Biochemist: The target is 5-formyltetrahydrofolate cyclo-ligase, with this sequence: MIRQRRRALTPEQQQEMGQQAATRMMTYPPVVMAPGLHTVAVFLSFDGELDTQPLIEQLWRAGKRVYLPVLHPFSAGNLLFLNYHPQSELVMNKLKIHEPKLDVRDVLPLSRLDVLITPLVAFDEYGQRLGMGGGFYDRTLQNWQHYKMQPVGYAHDCQLVEKLPVEEWDIPLPAVVTPSKVWEW

The starting minibinder is: SLSPKERYSLELIEEEFKIFGQELEKAKENGGSIAEVIEKFLKYMRWLGEDLYKLLNSDNPEDEEYFA

Folding the sequences together gives this model.
Amino acid sequence: MIRQRRRALTPEQQQEMGQQAATRMMTYPPVVMAPGLHTVAVFLSFDGELDTQPLIEQLWRAGKRVYLPVLHPFSAGNLLFLNYHPQSELVMNKLKIHEPKLDVRDVLPLSRLDVLITPLVAFDEYGQRLGMGGGFYDRTLQNWQHYKMQPVGYAHDCQLVEKLPVEEWDIPLPAVVTPSKVWEW
Amino acid sequence: SLSPKERYSLELIEEEFKIFGQELEKAKENGGSIAEVIEKFLKYMRWLGEDLYKLLNSDNPEDEEYFA
């Protein structure tokens, strides 16, 4: 149901909501305006996800280094984060998703990640989220409070649900930004 | 003291060894093959080590700032 709502958005709605959400994220002080925050991991939108291209472009203009998730080649279910800049070469991975070509120079150690813009299928009013399955972001988010990274969900307003079941491996988020609102917990 | 590239390389290697430990623990908990985890890690570390070696021996003037 939620994915159907997300997929039903027109290209015009996606563009407008993407711009609105990007503006909101760029003015959210814990993410962009804090001094010393330089590295931001973002996802490339797929399957009607909130369009991240406006956010990526604004991050570049603000002098931030942007990173994209790539499947870890050794550890199934884990992610690497690779630098993404306007001249980056994108390749199609086995999931039919564009990702930067794997290059050791571009890999960002998690200890150096300042902000993690996190995709989700759904979230609730308590900060619980439903991911795409496989637990990729849950593994990245494990112990996030001991790293300097600040995770922030990035989703359409229609992905809000009343209540999600809590799973042991699901890591709740401290914040979610949608086109209309910043949710904080 | 370590150069920015050397520090970056160590941080990356340290994180990959943490992932290796996690994979070993998962195999232990789930009855998986420890030998298979080791074999996959060795293949991965050959690629990583070769590419980090090339990085450390490269002379790119932007590296000082990029890896700082």

Structural biologist: All structures here, and all verdicts on binding, are computed rather than measured.

Biochemist: The first mutant has L52V and E65N. Binder Leu52 rests against target Val104, and Glu65 hydrogen-bonds through its backbone to target Arg65. What happens?

Structural biologist: Predicted binding is about unchanged, so the starting design remains the incumbent, our best so far. Val52 only grazes Val104, while Asn65 keeps the bond, presumably because a backbone contact needs no particular side chain.

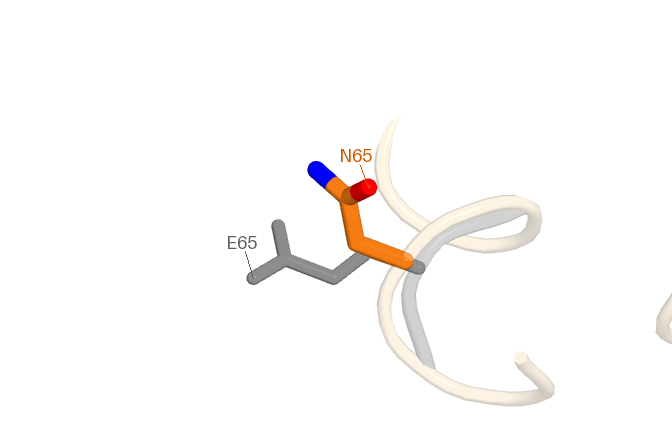
E65N, with the old side chain gray and the new orange; target residues, blue elsewhere, are too distant to appear. Here and below, any dashes link polar atoms that lie close in one sampled model; the description keeps to bonds found in a majority of the models.

Biochemist: What about L12K and L55F? These leucines touch target Val107 and Arg105, respectively.

Structural biologist: The calculation strongly disfavors them. No reliable binding arrangement emerges. A charge at a hydrophobic contact may be costly, but so may the bulkier ring.

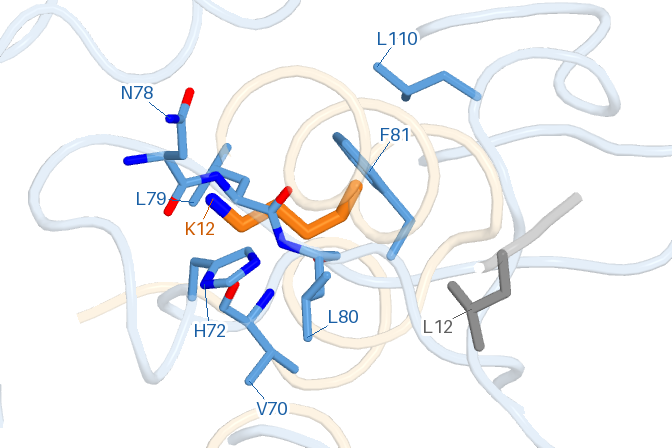
L12K, overlaid on the earlier design's pose, with target residues including His72, Leu80 and Leu110.

Biochemist: And E11D with K26R? Binder Glu11 touches target Pro109 and salt-bridges to Arg112; Lys26 sits near the target's similarly charged Arg139.

Structural biologist: The model sees little difference. Both charges are conserved and those interactions persist, while binder Glu23 gains a salt bridge to Arg139.

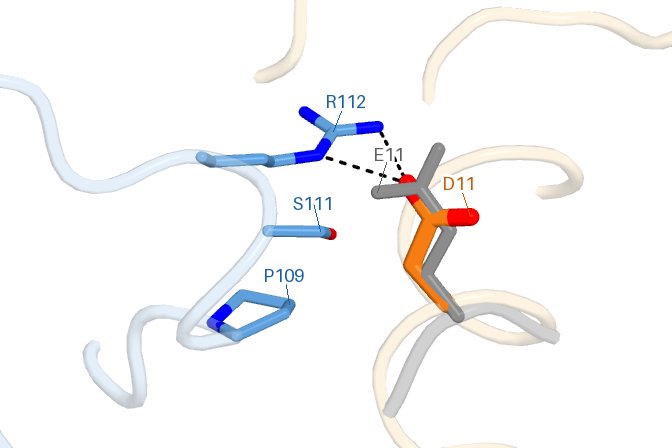
E11D beside target Pro109, Ser111 and Arg112.

Biochemist: Take Y8D and K40E. Binder Tyr8 hydrogen-bonds to the target backbone at Val104 and Val107 and lies against Val107, Pro109 and Arg112. Lys40 touches target Phe74.

Structural biologist: That is a large predicted loss, and the binder cannot be placed with confidence. Aspartate probably lacks tyrosine's reach and packing surface, though the charge reversal at 40 could contribute.

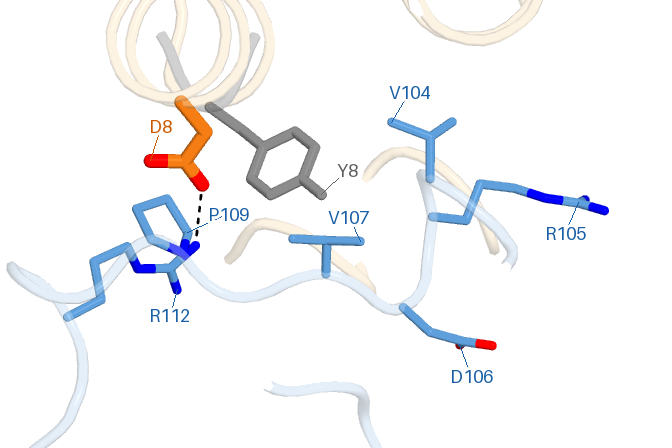
Y8D with target Val104, Val107, Pro109 and Arg112.

Biochemist: How about Y8F at that same tyrosine, with L55Y at the leucine against target Arg105?

Structural biologist: The modelled interface deteriorates. Phe8 still touches target Pro109 and Arg112 but loses both hydrogen bonds. Tyr55 adds one to Arg105, while binder Tyr66 and Phe67 each lose a contact. The missing hydroxyl at 8 is one plausible cause.

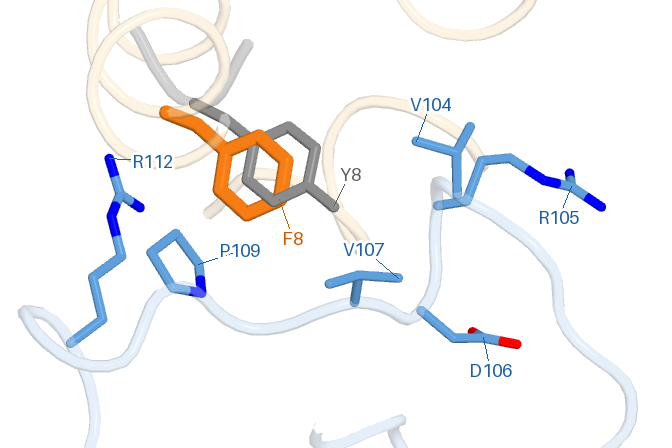
Y8F near target Val104, Val107, Pro109 and Arg112.

Biochemist: Then Y8H with D63E? Binder Asp63 forms a salt bridge with target Arg105.

Structural biologist: This mutant is about level with the incumbent in the calculation. His8 loses the packing but keeps the bond to target Val104, and Glu63 scarcely reaches Arg105. That suggests a backbone hydrogen bond matters more at 8 than ring packing.

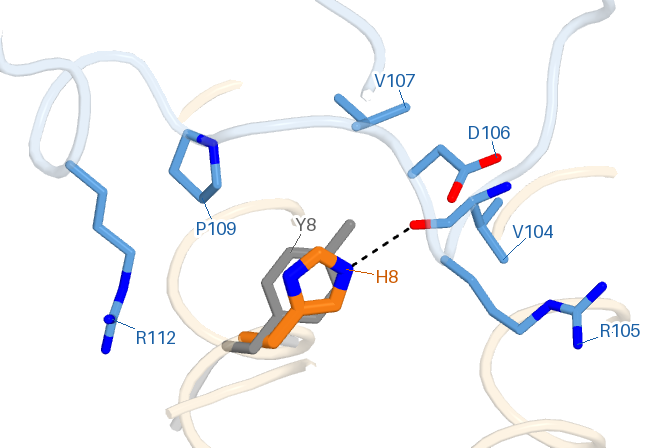
Y8H facing target Val104, Arg105 and Val107.

Biochemist: What do E11A and F41L do? Binder Glu11 pairs with target Arg112, and Phe41 meets target Phe74.

Structural biologist: Predicted binding holds roughly steady. Ala11 keeps target Pro109 without the salt bridge. Leu41 has no stable contact, but binder Lys43 and Trp47 reach Phe74 as others let go, perhaps compensating.

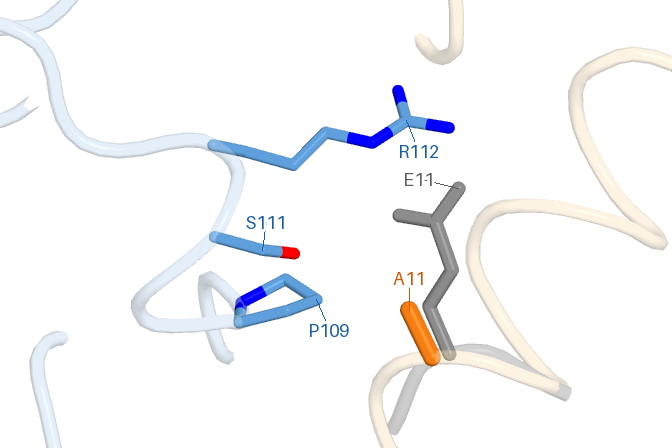
E11A beside target Pro109, Ser111 and Arg112.

Biochemist: Consider E16D and D51Q. Binder Glu16 hydrogen-bonds to target His72, and Asp51 lies against target Val104.

Structural biologist: The calculation favors this mutant, which becomes the incumbent. Both contacts survive, and binder Leu12 gains target Pro109. Neutral glutamine may suit the hydrophobic valine better than a carboxylate does, but either mutation could be responsible.

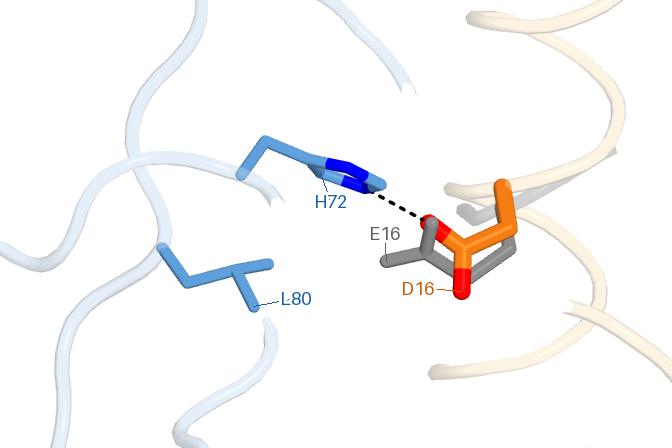
E16D with target His72 and Leu80.

Biochemist: On that background, what of K26L and F41D? Binder Lys26 brushes target Ala76, and Phe41 sits against target Phe74.

Structural biologist: The mutant is less likely to bind, by the model. Leu26 skims target Arg139 and Asp41 still meets Phe74, but binder Asp16 loses its bond to target His72. Since leucine was tolerated at 41, placing a charge against an aromatic face is a likely cost.

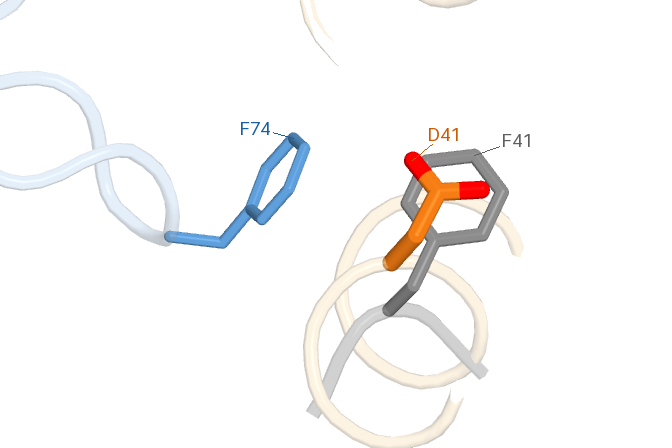
F41D next to target Phe74.

Biochemist: And L55M with F67N? Both original residues contact target Arg105, and Phe67's backbone hydrogen-bonds to target Arg112.

Structural biologist: They bring a predicted loss. Met55 keeps its contact, but Asn67 merely brushes Arg112, and binder Tyr66 loses its backbone bond to target Arg65. The phenyl ring may help seat the binder's third helix.

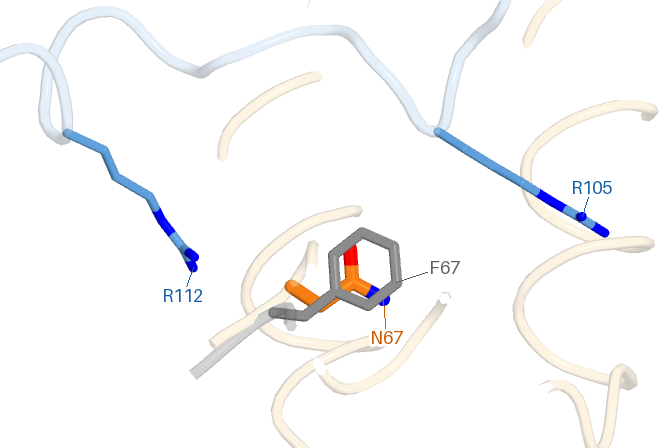
F67N with target Arg105 and Arg112.

Biochemist: How do Y44R and A68D fare? Binder Tyr44 covers target His72, Pro73 and Phe74; the terminal Ala68 just reaches target Arg112.

Structural biologist: The modelled interface deteriorates sharply. Arg44 retains Pro73 and Phe74, but both it and binder Asp16 lose His72. Asp68 stays marginal. This target loop probably prefers an aromatic ring to a flexible, charged chain.

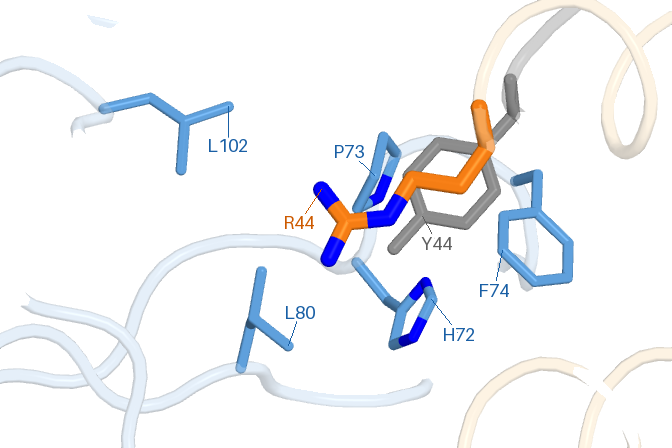
Y44R by target His72, Pro73 and Phe74.

Biochemist: What about D16A and E23D? Binder Asp16 hydrogen-bonds to target His72. Glu23 touches target Phe74 and Ser75, hydrogen-bonding to the serine.

Structural biologist: A large predicted gain makes this the incumbent. Ala16 nestles against Phe74, while Asp23 keeps the serine bond and salt-bridges to target Arg139. Binder Lys18 and Gln22 gain hydrogen bonds to target Tyr147 and Arg139, respectively. Shorter side chains may let the first helix settle better, though their effects cannot be separated.

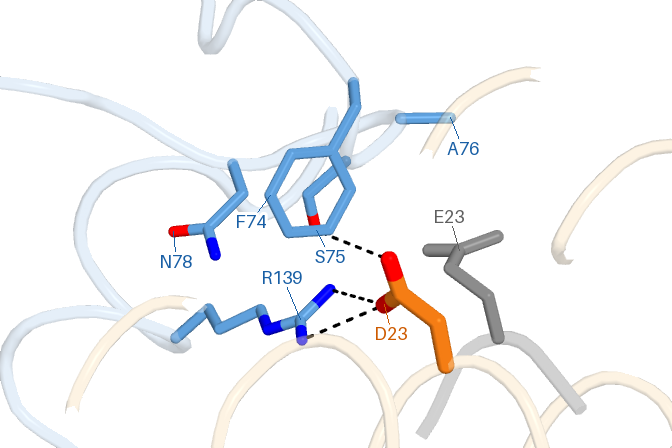
E23D among target Phe74, Ser75 and Arg139.

Biochemist: From there, F41H and L48I? Binder Phe41 contacts target Phe74, and Leu48 grazes target Val104.

Structural biologist: The calculation has no real preference, so the incumbent stays. His41 lightly touches target Phe74 and Ser75, and Ile48 has no lasting contact. Binder Lys43 and Trp47 again pick up Phe74, possibly filling in.

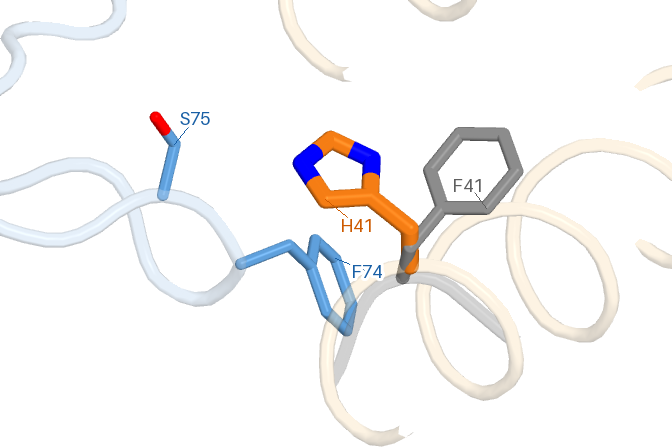
F41H near target Phe74 and Ser75.

Biochemist: And F20W with L48F? Binder Phe20 and Leu48 only skim target Phe74 and Val104, respectively.

Structural biologist: By the model, binding becomes far less likely. Phe48 presses against Val104, but binder Trp47 loses that contact, and Trp20 finds no steady partner. The added bulk may disturb neighboring side chains.

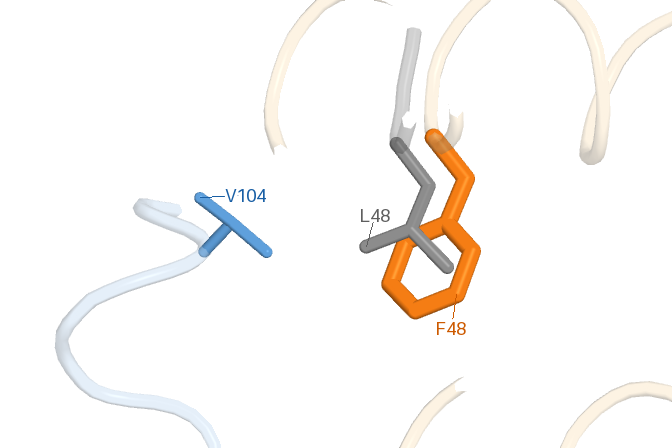
L48F beside target Val104.

Biochemist: What follows from E15L and L52Y? Binder Glu15 touches target Pro109 and hydrogen-bonds to the backbone of target Leu110; Leu52 rests on target Val104.

Structural biologist: The pair is heavily disfavored by the calculation. Leu15 touches Leu110 without the hydrogen bond, Tyr52 makes no stable contact, and binder Tyr8 loses its bond to Val104. Losing a polar anchor could explain it, as could crowding at 52, where the smaller valine was tolerated.

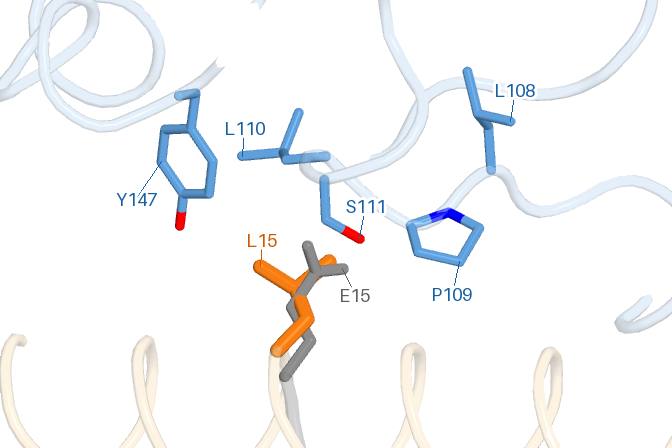
E15L with target Pro109, Leu110 and Ser111.

Biochemist: How about I19M and F20A? Binder Ile19 lies against target His72 and Phe74, the ring that Phe20 grazes.

Structural biologist: The result is a predicted loss. Met19 extends its reach to target Ser75 and Asn78, and Ala20 meets Phe74. However, binder Lys18, Gln22 and Asp23 lose their polar links to target Tyr147 and Arg139, which the extra packing apparently cannot replace.

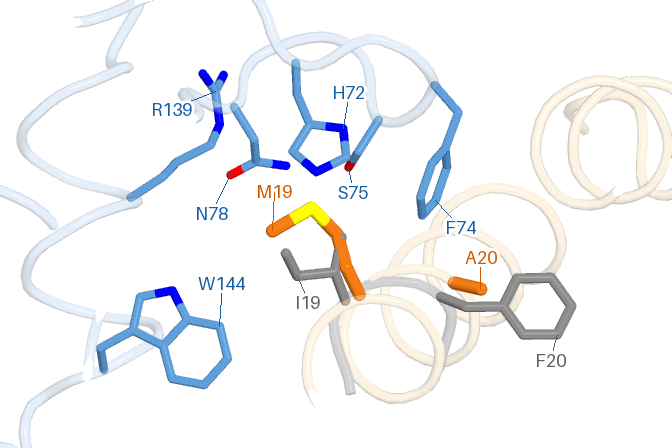
I19M and F20A with target His72, Phe74, Ser75, Asn78 and Arg139.

Biochemist: And E11Q with Y44F? Binder Glu11 touches target Pro109 and pairs with Arg112; Tyr44 now covers target Pro73 and Phe74.

Structural biologist: Predicted binding is much the same. Gln11 keeps Pro109 and hydrogen-bonds to target Ser111 and Arg112. Phe44 preserves the packing, so the hydroxyl there seems dispensable.

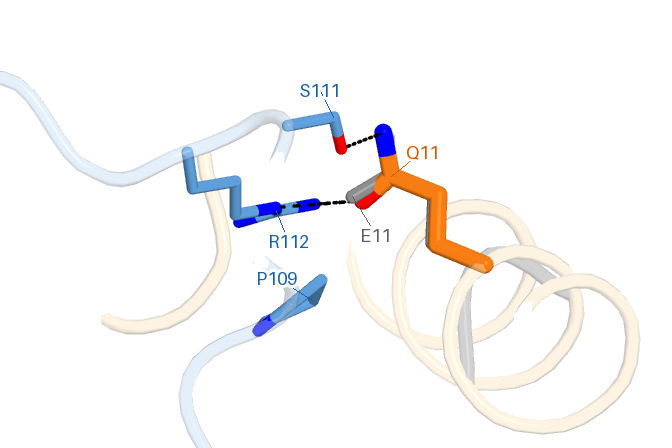
E11Q beside target Pro109, Ser111 and Arg112.

Biochemist: Which design comes out best overall?

Structural biologist: The incumbent carrying E16A, E23D and D51Q relative to the start. The calculation favors it greatly over the original and models its interface with confidence. Its sequence is: SLSPKERYSLELIEEAFKIFGQDLEKAKENGGSIAEVIEKFLKYMRWLGEQLYKLLNSDNPEDEEYFA

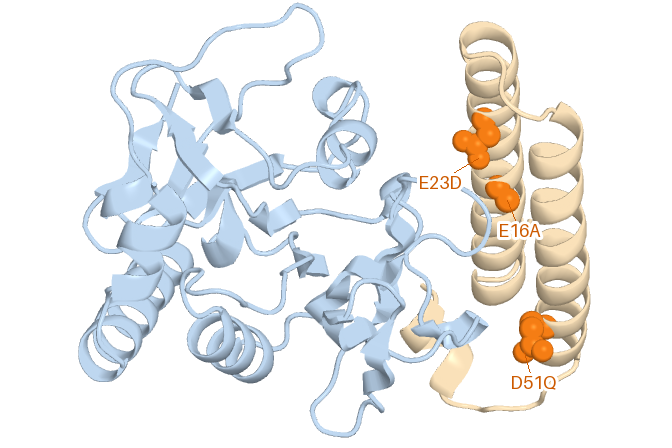
The final complex, with the target pale blue, the binder pale orange and the mutated side chains as orange spheres.

Biochemist: So what does this target want from a binder?

Structural biologist: The mutations came in pairs, so individual preferences are inferences. Along the target stretch from Val104 to Arg112, the predictions favor a hydrogen-bonding ring at binder position 8, leucine at 12, glutamate at 15 to engage the backbone, and phenylalanine at 67. Glutamine at 51 and modest aliphatic side chains at 48, 52 and 55 complete that surface.

Around target Phe74, they favor alanine at binder position 16, isoleucine at 19 and an aromatic ring at 44. Alongside, binder Lys18, Gln22 and Asp23 supply polar links to target Tyr147, Arg139 and Ser75.

Binder position 11 is permissive, and 41 accepts leucine or histidine. The predictions argue against charges at 8, 12, 41 and 44, extra bulk at 20, 48, 52 and 55, and trading the first helix's polar anchors for more packing.